A histidine stood out among the largely nonpolar side chains of the helical site on this target, a DUF3227 domain-containing protein from the TACK group. The binder was a nanobody (VHH). All structures and binding outcomes here came from computation, and none was measured.

Target sequence: MLGVNVGDLLRKASEALGPSIHDVLKFHLRKNLGEDPFLVVEKNPRRFLDALMLTAGSENAVVYLKLLCIQLNKMGININETEFINAFKERKPDKLKKALGLT

Starting nanobody: DVQLVESGGGLVQAGGSLRLSCAASGFTGSTFFMYWGRQAPGKGREWVSDIFVSGGNAYYASSVKGRFTISRDNAKNTLYLQMNNLKPEDTALYYCVKVYVDRDMGLRDVWGQGTQVTVSS

Modelled complex:
């Protein structure tokens, strides 16, 4: 099924939200993190979440993760929203991989 | 009904300044961010500047950085673009866009009609 990883799945989900959200957030997150945010999320979801909260604020960060969850479900990946969002509290990707069905 | 109305455009000499306003009304959800775009005659749309409602950082296209300043008055639901040292290549229809999330977690955007800025040499 998938030759893709966590970063690729989340990038595709984010792209599906449209260029206004995706391009603007990616640009600002890259500036904050110093690298591609979707490569960061593969290794350290908490670092991605912290940068997202700094960029867009806590409420918008949660909204963005919820929107990603909606897109992932539309792509056929059955995601529990609470489990998905909580996985970003971890500095290692284990829970996020599990939430995405990759482990 | 969400509406965006731009104002403040006009004819100005090169080197001059203009301040654009974008008044939002009828809003019923959480604003994610707002931005200014522009479209020059015969060209595609160009992102100019954006600002997030929380977090507060403003961002600019390289072609306008140092000359344009975006700001927002949350109490008035109004977005501003202060444009200094205007150049003929800044001639364009300037429009604002509001990206927001409605109560049903639907992502929505709304576009203003735009305000014309013409910079003569």
């Amino acid at each position: 099924m998938l030759g893709v990883n966590v970063g690729d799945l989340l990038r595709k989900a984010s792209e599906a939200l449209g260029p206004s959200i995706h391009d603007v957030l990616k640009f600002h997150l890259r500036k904050n993190l110093g690298e591609d945010p979707f490569l960061v999320v593969e290794k350290n979801p908490r670092r991605f979440l912290d940068a997202l909260m700094l960029t867009a604020g806590s409420e918008n960060a949660v909204v963005y993760l919820k929107l990603l969850c909606i897109q992932l479900n539309k792509m056929g990946i059955n995601i529990n929203e609470t489990e998905f969002i909580n996985a970003f509290k971890e500095r290692k990707p284990d829970k996020l991989k599990k939430a995405l069905g990759l482990t | 009904d969400v509406q965006l109305v731009e104002s403040g455009g006009g004819l100005v000499q090169a080197g001059g300044s203009l301040r654009l306003s974008c008044a939002a009304s009828g809003f019923t959800g959480s604003t994610f961010f707002m931005y200014w775009g522009r479209q020059a005659p015969g060209k595609g749309r160009e992102w100019v500047s954006d600002i997030f409602v929380s977090g507060g950082n403003a961002y600019y296209a390289s072609s306008v950085k140092g000359r344009f300043t975006i700001s927002r008055d949350n109490a008035k639901n109004t977005l501003y673009l202060q444009m200094n040292n205007l150049k003929p290549e800044d001639t364009a229809l300037y429009y604002c866009v509001k990206v927001y999330v409605d109560r049903d977690m639907g992502l929505r955007d709304v576009w203003g009609q735009g305000t014309q800025v013409t910079v003569s040499s």

Numbering ran sequentially along each chain, without an antibody scheme. The histidine, target H28, met D50, F52 and Y59 of the binder's CDR2. Binder F32 in CDR1 and L107 in CDR3 together covered a hydrophobic patch around target I21.

Round 1 tried Y59L, which was predicted to reduce binding relative to the starting design. The tyrosine had rested against target F27 and H28, and the variant could not be placed reliably. Leucine probably made a poor substitute for a flat ring beside these aromatic side chains.

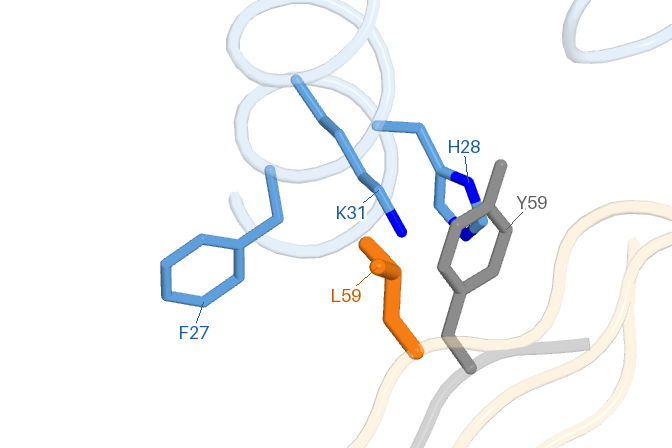
Y59L near target F27, H28 and K31, with the old side chain gray, the new one orange and target residues blue. Throughout, dashed lines are the polar contacts of just the one model drawn; some don't hold up in repeat predictions, and the text doesn't count them.

Round 2 combined F52I and L107P, and the modelled bond with the target was weaker than in the starting design. F52 had covered target V24, L25, H28, T55 and A56, while L107 had met target L17, I21 and L67. No dependable pose emerged, and the loss could not be assigned to either mutation.

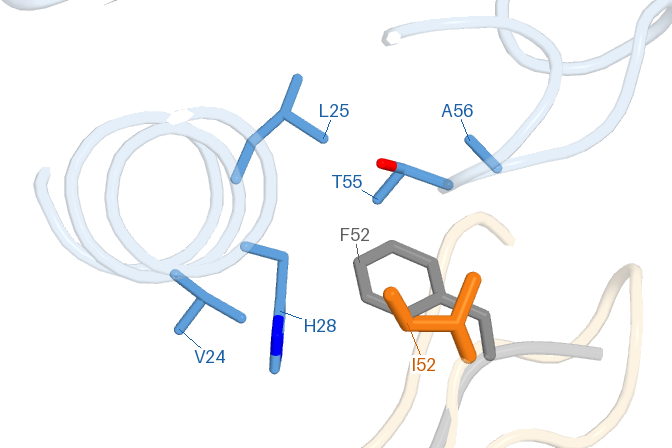
F52I with target V24, L25, H28, T55 and A56.

With F32L and L107V in round 3, the predicted grip tightened greatly. L32 only grazed target I21, N60 and V63 and no longer reached L25, while V107 kept the leucine's partners. Binder W47 and D50 gained packing against target H28, although V99 and V101 lost contacts. Smaller side chains may have let the nanobody seat differently. The pair shared the credit, and this variant became the incumbent, the base for further mutations.

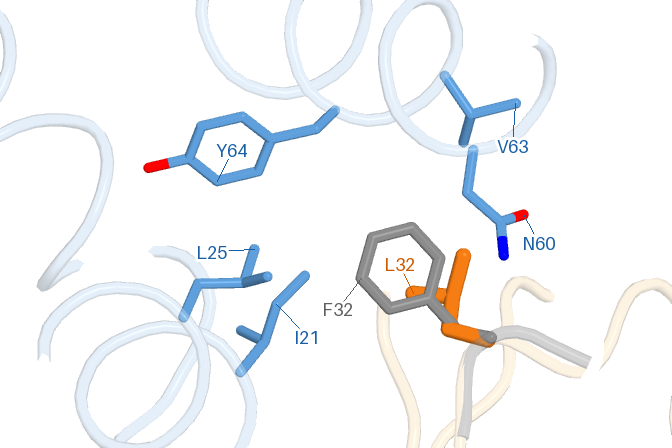
F32L with target I21, L25, N60, V63 and Y64.

In round 4, V53A did essentially nothing to computed binding. This CDR2 valine had made no lasting contact, and alanine merely brushed target N60, suggesting a peripheral position. The incumbent kept valine.

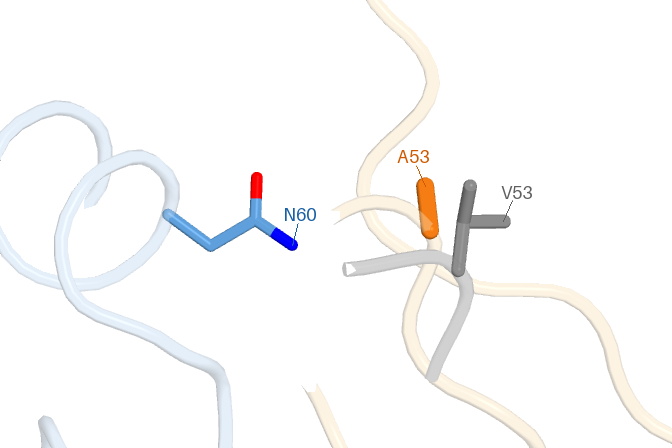
V53A beside target N60.

Round 5 paired G29F with V107L, and the predicted association was far weaker than the incumbent's. G29 in CDR1 had had no regular partner, whereas V107 had sat against target L17, I21 and L67. Both mutations added bulk, but without a trustworthy pose the contacts could not show which mattered. Both were dropped.

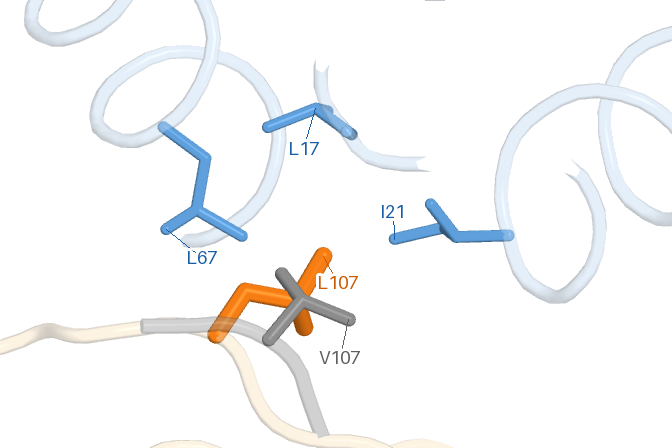
V107L with target L17, I21 and L67.

The modelled grip loosened with D50N in round 6. Asparagine lay against target H28 and hydrogen-bonded to it just as aspartate had, so the contacts did not explain the loss. A negatively charged acceptor may have suited the histidine better than a neutral amide. D50 stayed.

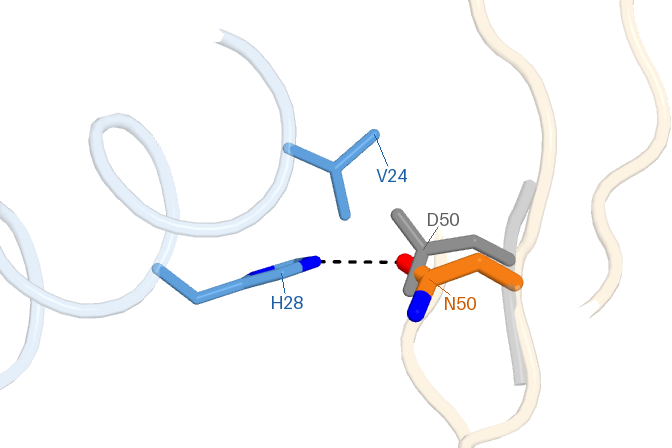
D50N with target V24 and H28.

Round 7 introduced F33W, which sharply reduced predicted binding. In the incumbent, this CDR1 phenylalanine pressed on target I21 and V24, but the variant found no well-defined placement. The larger indole ring was plausibly too much for the space against that helix, and F33 was retained.

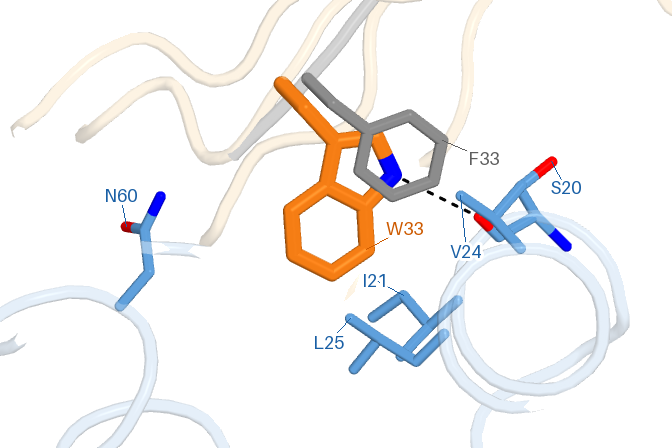
F33W with target S20, I21, V24, L25 and N60.

In round 8, with F52I and N57S, the computed bond was much weaker than the incumbent's. F52 had spanned the surface from target V24 to A56, and binder N57 had hydrogen-bonded to the backbone of target L54. The new pose was uncertain. Losing the broad ring would fit both this result and round 2, though neither isolated it. The incumbent stood.

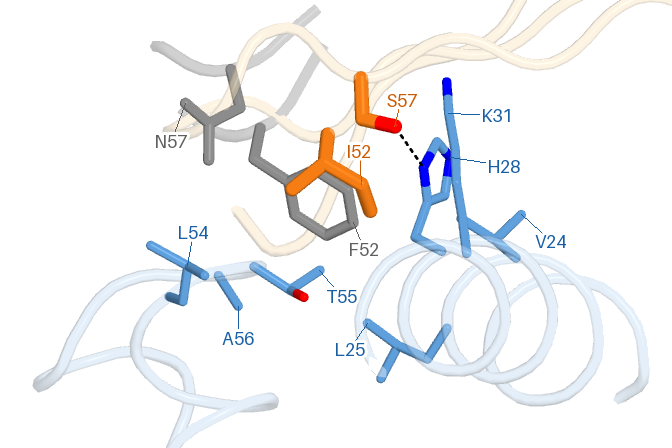
F52I and N57S with target V24, L25, H28, K31, L54, T55 and A56.

Round 9 brought S54E, and the predicted grip tightened. The CDR2 serine had only skimmed target A56, G57 and N60. Glutamate lay along target G57, S58 and E59 and hydrogen-bonded to the backbone of S58, E59 and N60. Backbone NH groups at the start of a helix welcome an acceptor, which apparently outweighed the nearby like charge of target E59. The mutation was carried forward.

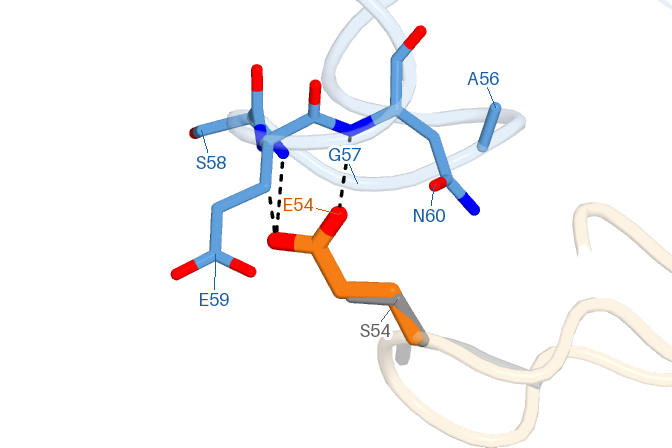
S54E with target A56 through N60.

V107L alone, in round 10, greatly reduced modelled binding. Leucine still reached target L17, I21 and L67, but binder V101 lost target L67 and binder M105 lost target I70. The extra carbon seemed to push neighbouring CDR3 residues off the surface. Valine stayed, and the result suggested that L107V had contributed in round 3.

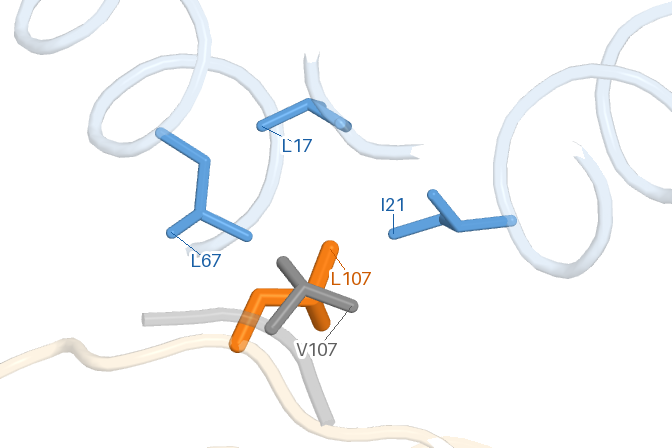
V107L beside target L17, I21 and L67.

With G55S in round 11, the predicted bond was stronger than the incumbent's. Glycine had offered no steady contact from this CDR2 position, whereas serine hydrogen-bonded to the backbone of target T55 and leaned on target A56. Binder N57 and Y59 gave up their own bonds to that backbone, seemingly a worthwhile exchange. The serine joined the incumbent.

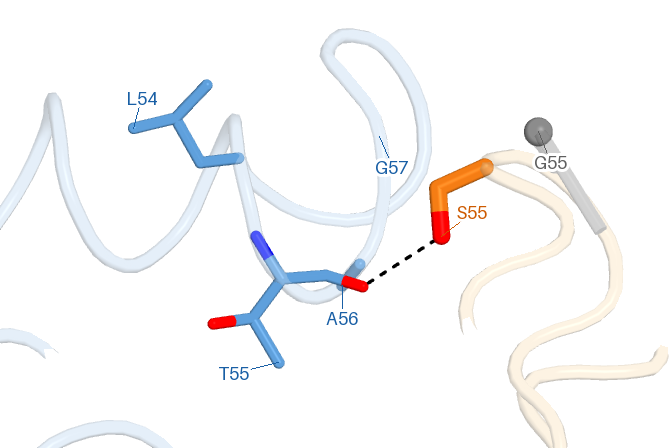
G55S with target L54, T55, A56 and G57.

In round 12, V107P loosened the computed grip. Proline held target L67 but let go of L17 and I21, and binder M105 came away from target L67 and I70. New contacts from binder T31, N57 and V99 evidently did not compensate. The rigid ring may have reshaped CDR3, and it was not kept.

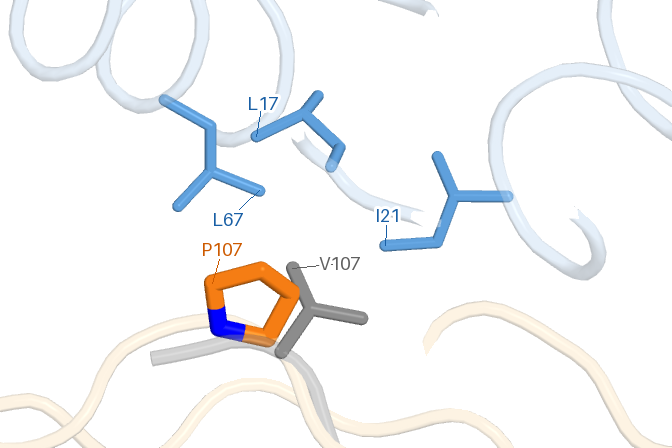
V107P with target L17, I21 and L67.

Round 13 tested M105V, which was predicted to reduce binding. Methionine had stretched from CDR3 across target K66, L67 and I70. The short, branched valine made no persistent contact, probably for lack of reach, and binder V101 also lost target L67. M105 remained.

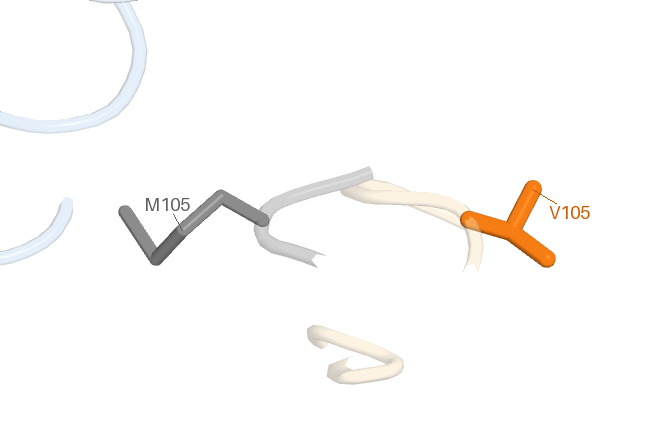
M105V, with the old binder laid onto the new pose and no target residue close enough to draw.

In the E54Y variant of round 14, the modelled bond was weaker than the incumbent's. Tyrosine touched target E59 and N60 and hydrogen-bonded to E59, but glutamate's backbone bonds disappeared, as did the bond from binder S55 to target T55. Removing the like charge apparently could not repay those losses, and E54 stayed.

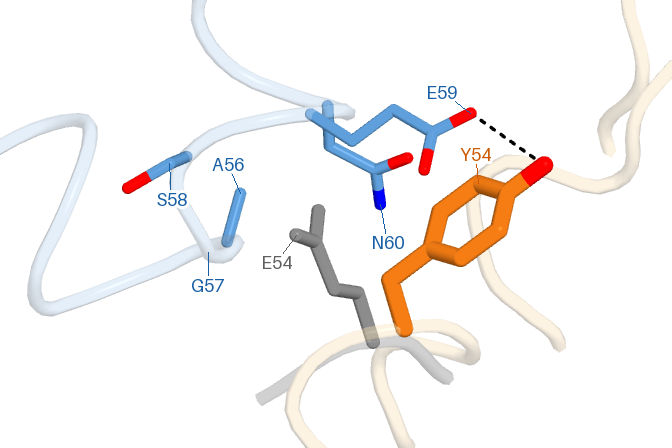
E54Y with target A56 through N60.

With E54N in round 15, the predicted grip neither tightened nor loosened. Asparagine preserved the hydrogen bonds to the backbone of target S58, E59 and N60. Set beside serine and tyrosine, this suggested that those bonds mattered more than charge. The incumbent retained glutamate.

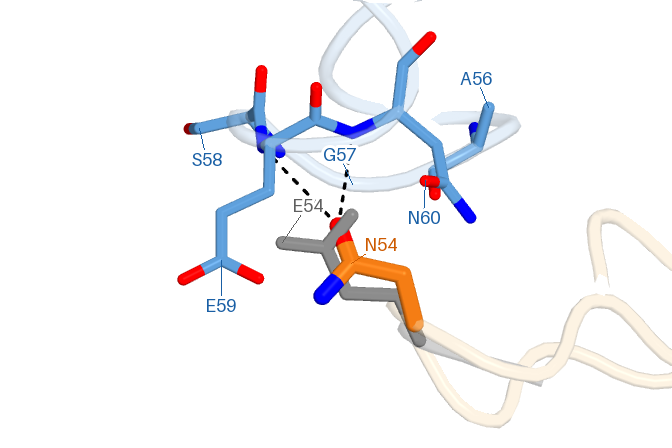
E54N with target A56 through N60.

Round 16 introduced S30R, which improved computed binding. The CDR1 serine had not engaged the target consistently. Arginine formed a salt bridge with target E59, hydrogen-bonded to N60 and lay against N60 and V63, while the backbone of binder T31 gained a bond to target N60. Its length and positive charge appeared to suit this acidic edge, and it was adopted.

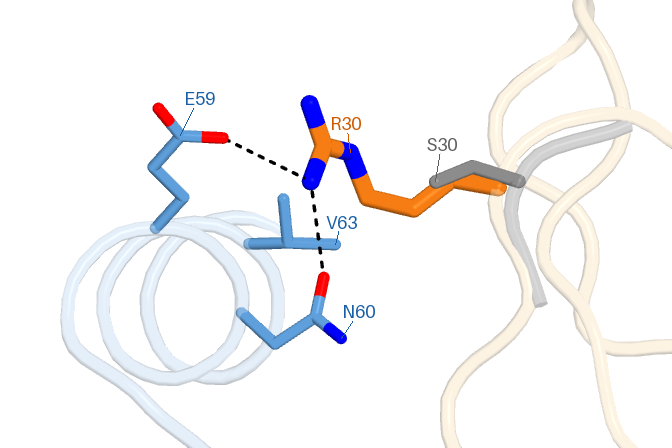
S30R with target E59, N60 and V63.

In round 17, T31Q with S55M gave a predicted bond about as strong as the incumbent's. Q31 kept the link to target N60, which ran through the binder's backbone. M55 traded serine's contacts with target T55 and A56 for packing on G57, and binder W47 replaced Y59 against target F27. Gains and losses may have cancelled, and neither mutation was kept.

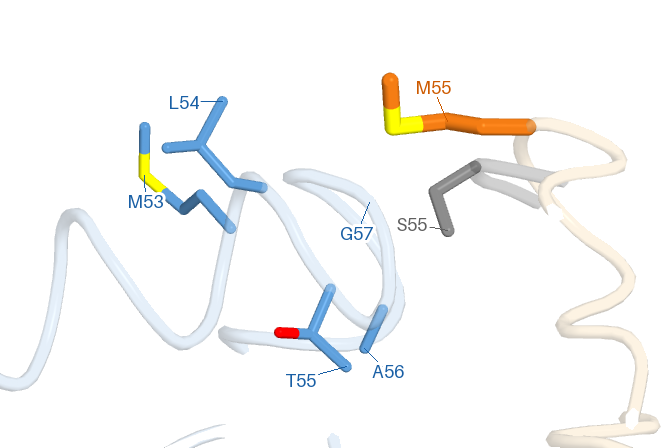
S55M with target M53 through G57.

Round 18 combined F33M and V107W, and the modelled grip loosened greatly. M33 retained target V24 but lost S20 and I21, while W107 retained target I21 and L67 but lost L17. Binder L32 also left target I21. Despite new contacts from binder R30, V101 and M105, the hydrophobic patch seemed less well fitted, though neither mutation could be blamed alone.

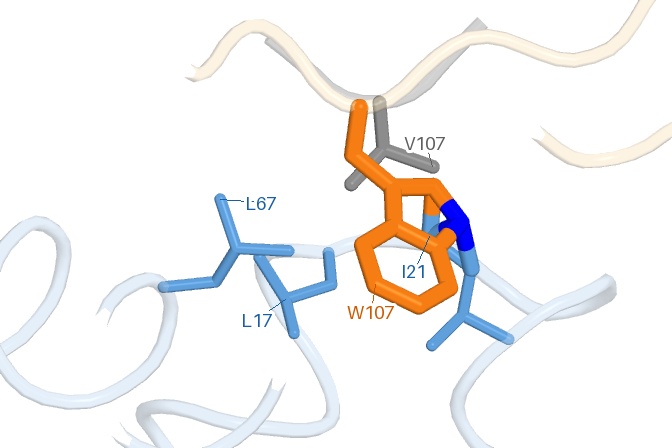
V107W with target L17, I21 and L67.

The best design overall came from round 16. It carried S30R, F32L, S54E, G55S and L107V, had a confidently modelled interface and was predicted to bind far better than the start.

Final nanobody: DVQLVESGGGLVQAGGSLRLSCAASGFTGRTLFMYWGRQAPGKGREWVSDIFVESGNAYYASSVKGRFTISRDNAKNTLYLQMNNLKPEDTALYYCVKVYVDRDMGVRDVWGQGTQVTVSS

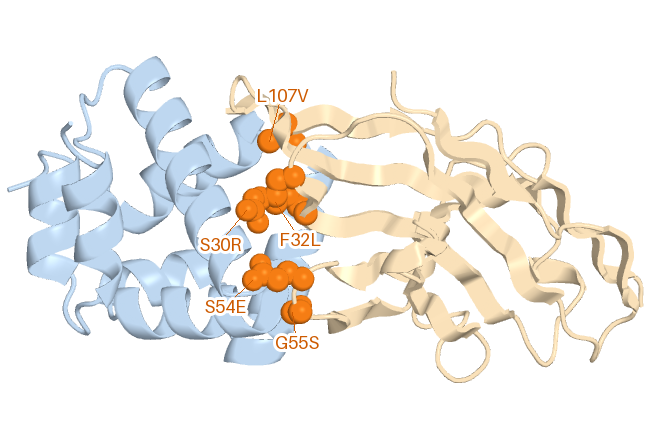
The whole final complex, with the target pale blue, the binder pale orange and side chains that differ from the start as orange spheres.

The predictions favored closely sized hydrophobic residues over target L17, I21, V24, L67 and I70: on the binder, a compact valine at 107, phenylalanine at 33 and a long methionine at 105. Leucine at 32 was compatible but never tested alone. Around target H28 they favored binder D50 and the ring of Y59, and probably that of F52. Along target T55 to N60 they favored polar binder residues: serine at 55, a backbone-bonding glutamate or asparagine at 54, and arginine at 30 facing target E59. They disfavored leucine or proline at 107, tryptophan at 33, valine at 105, asparagine at 50, leucine at 59 and tyrosine at 54.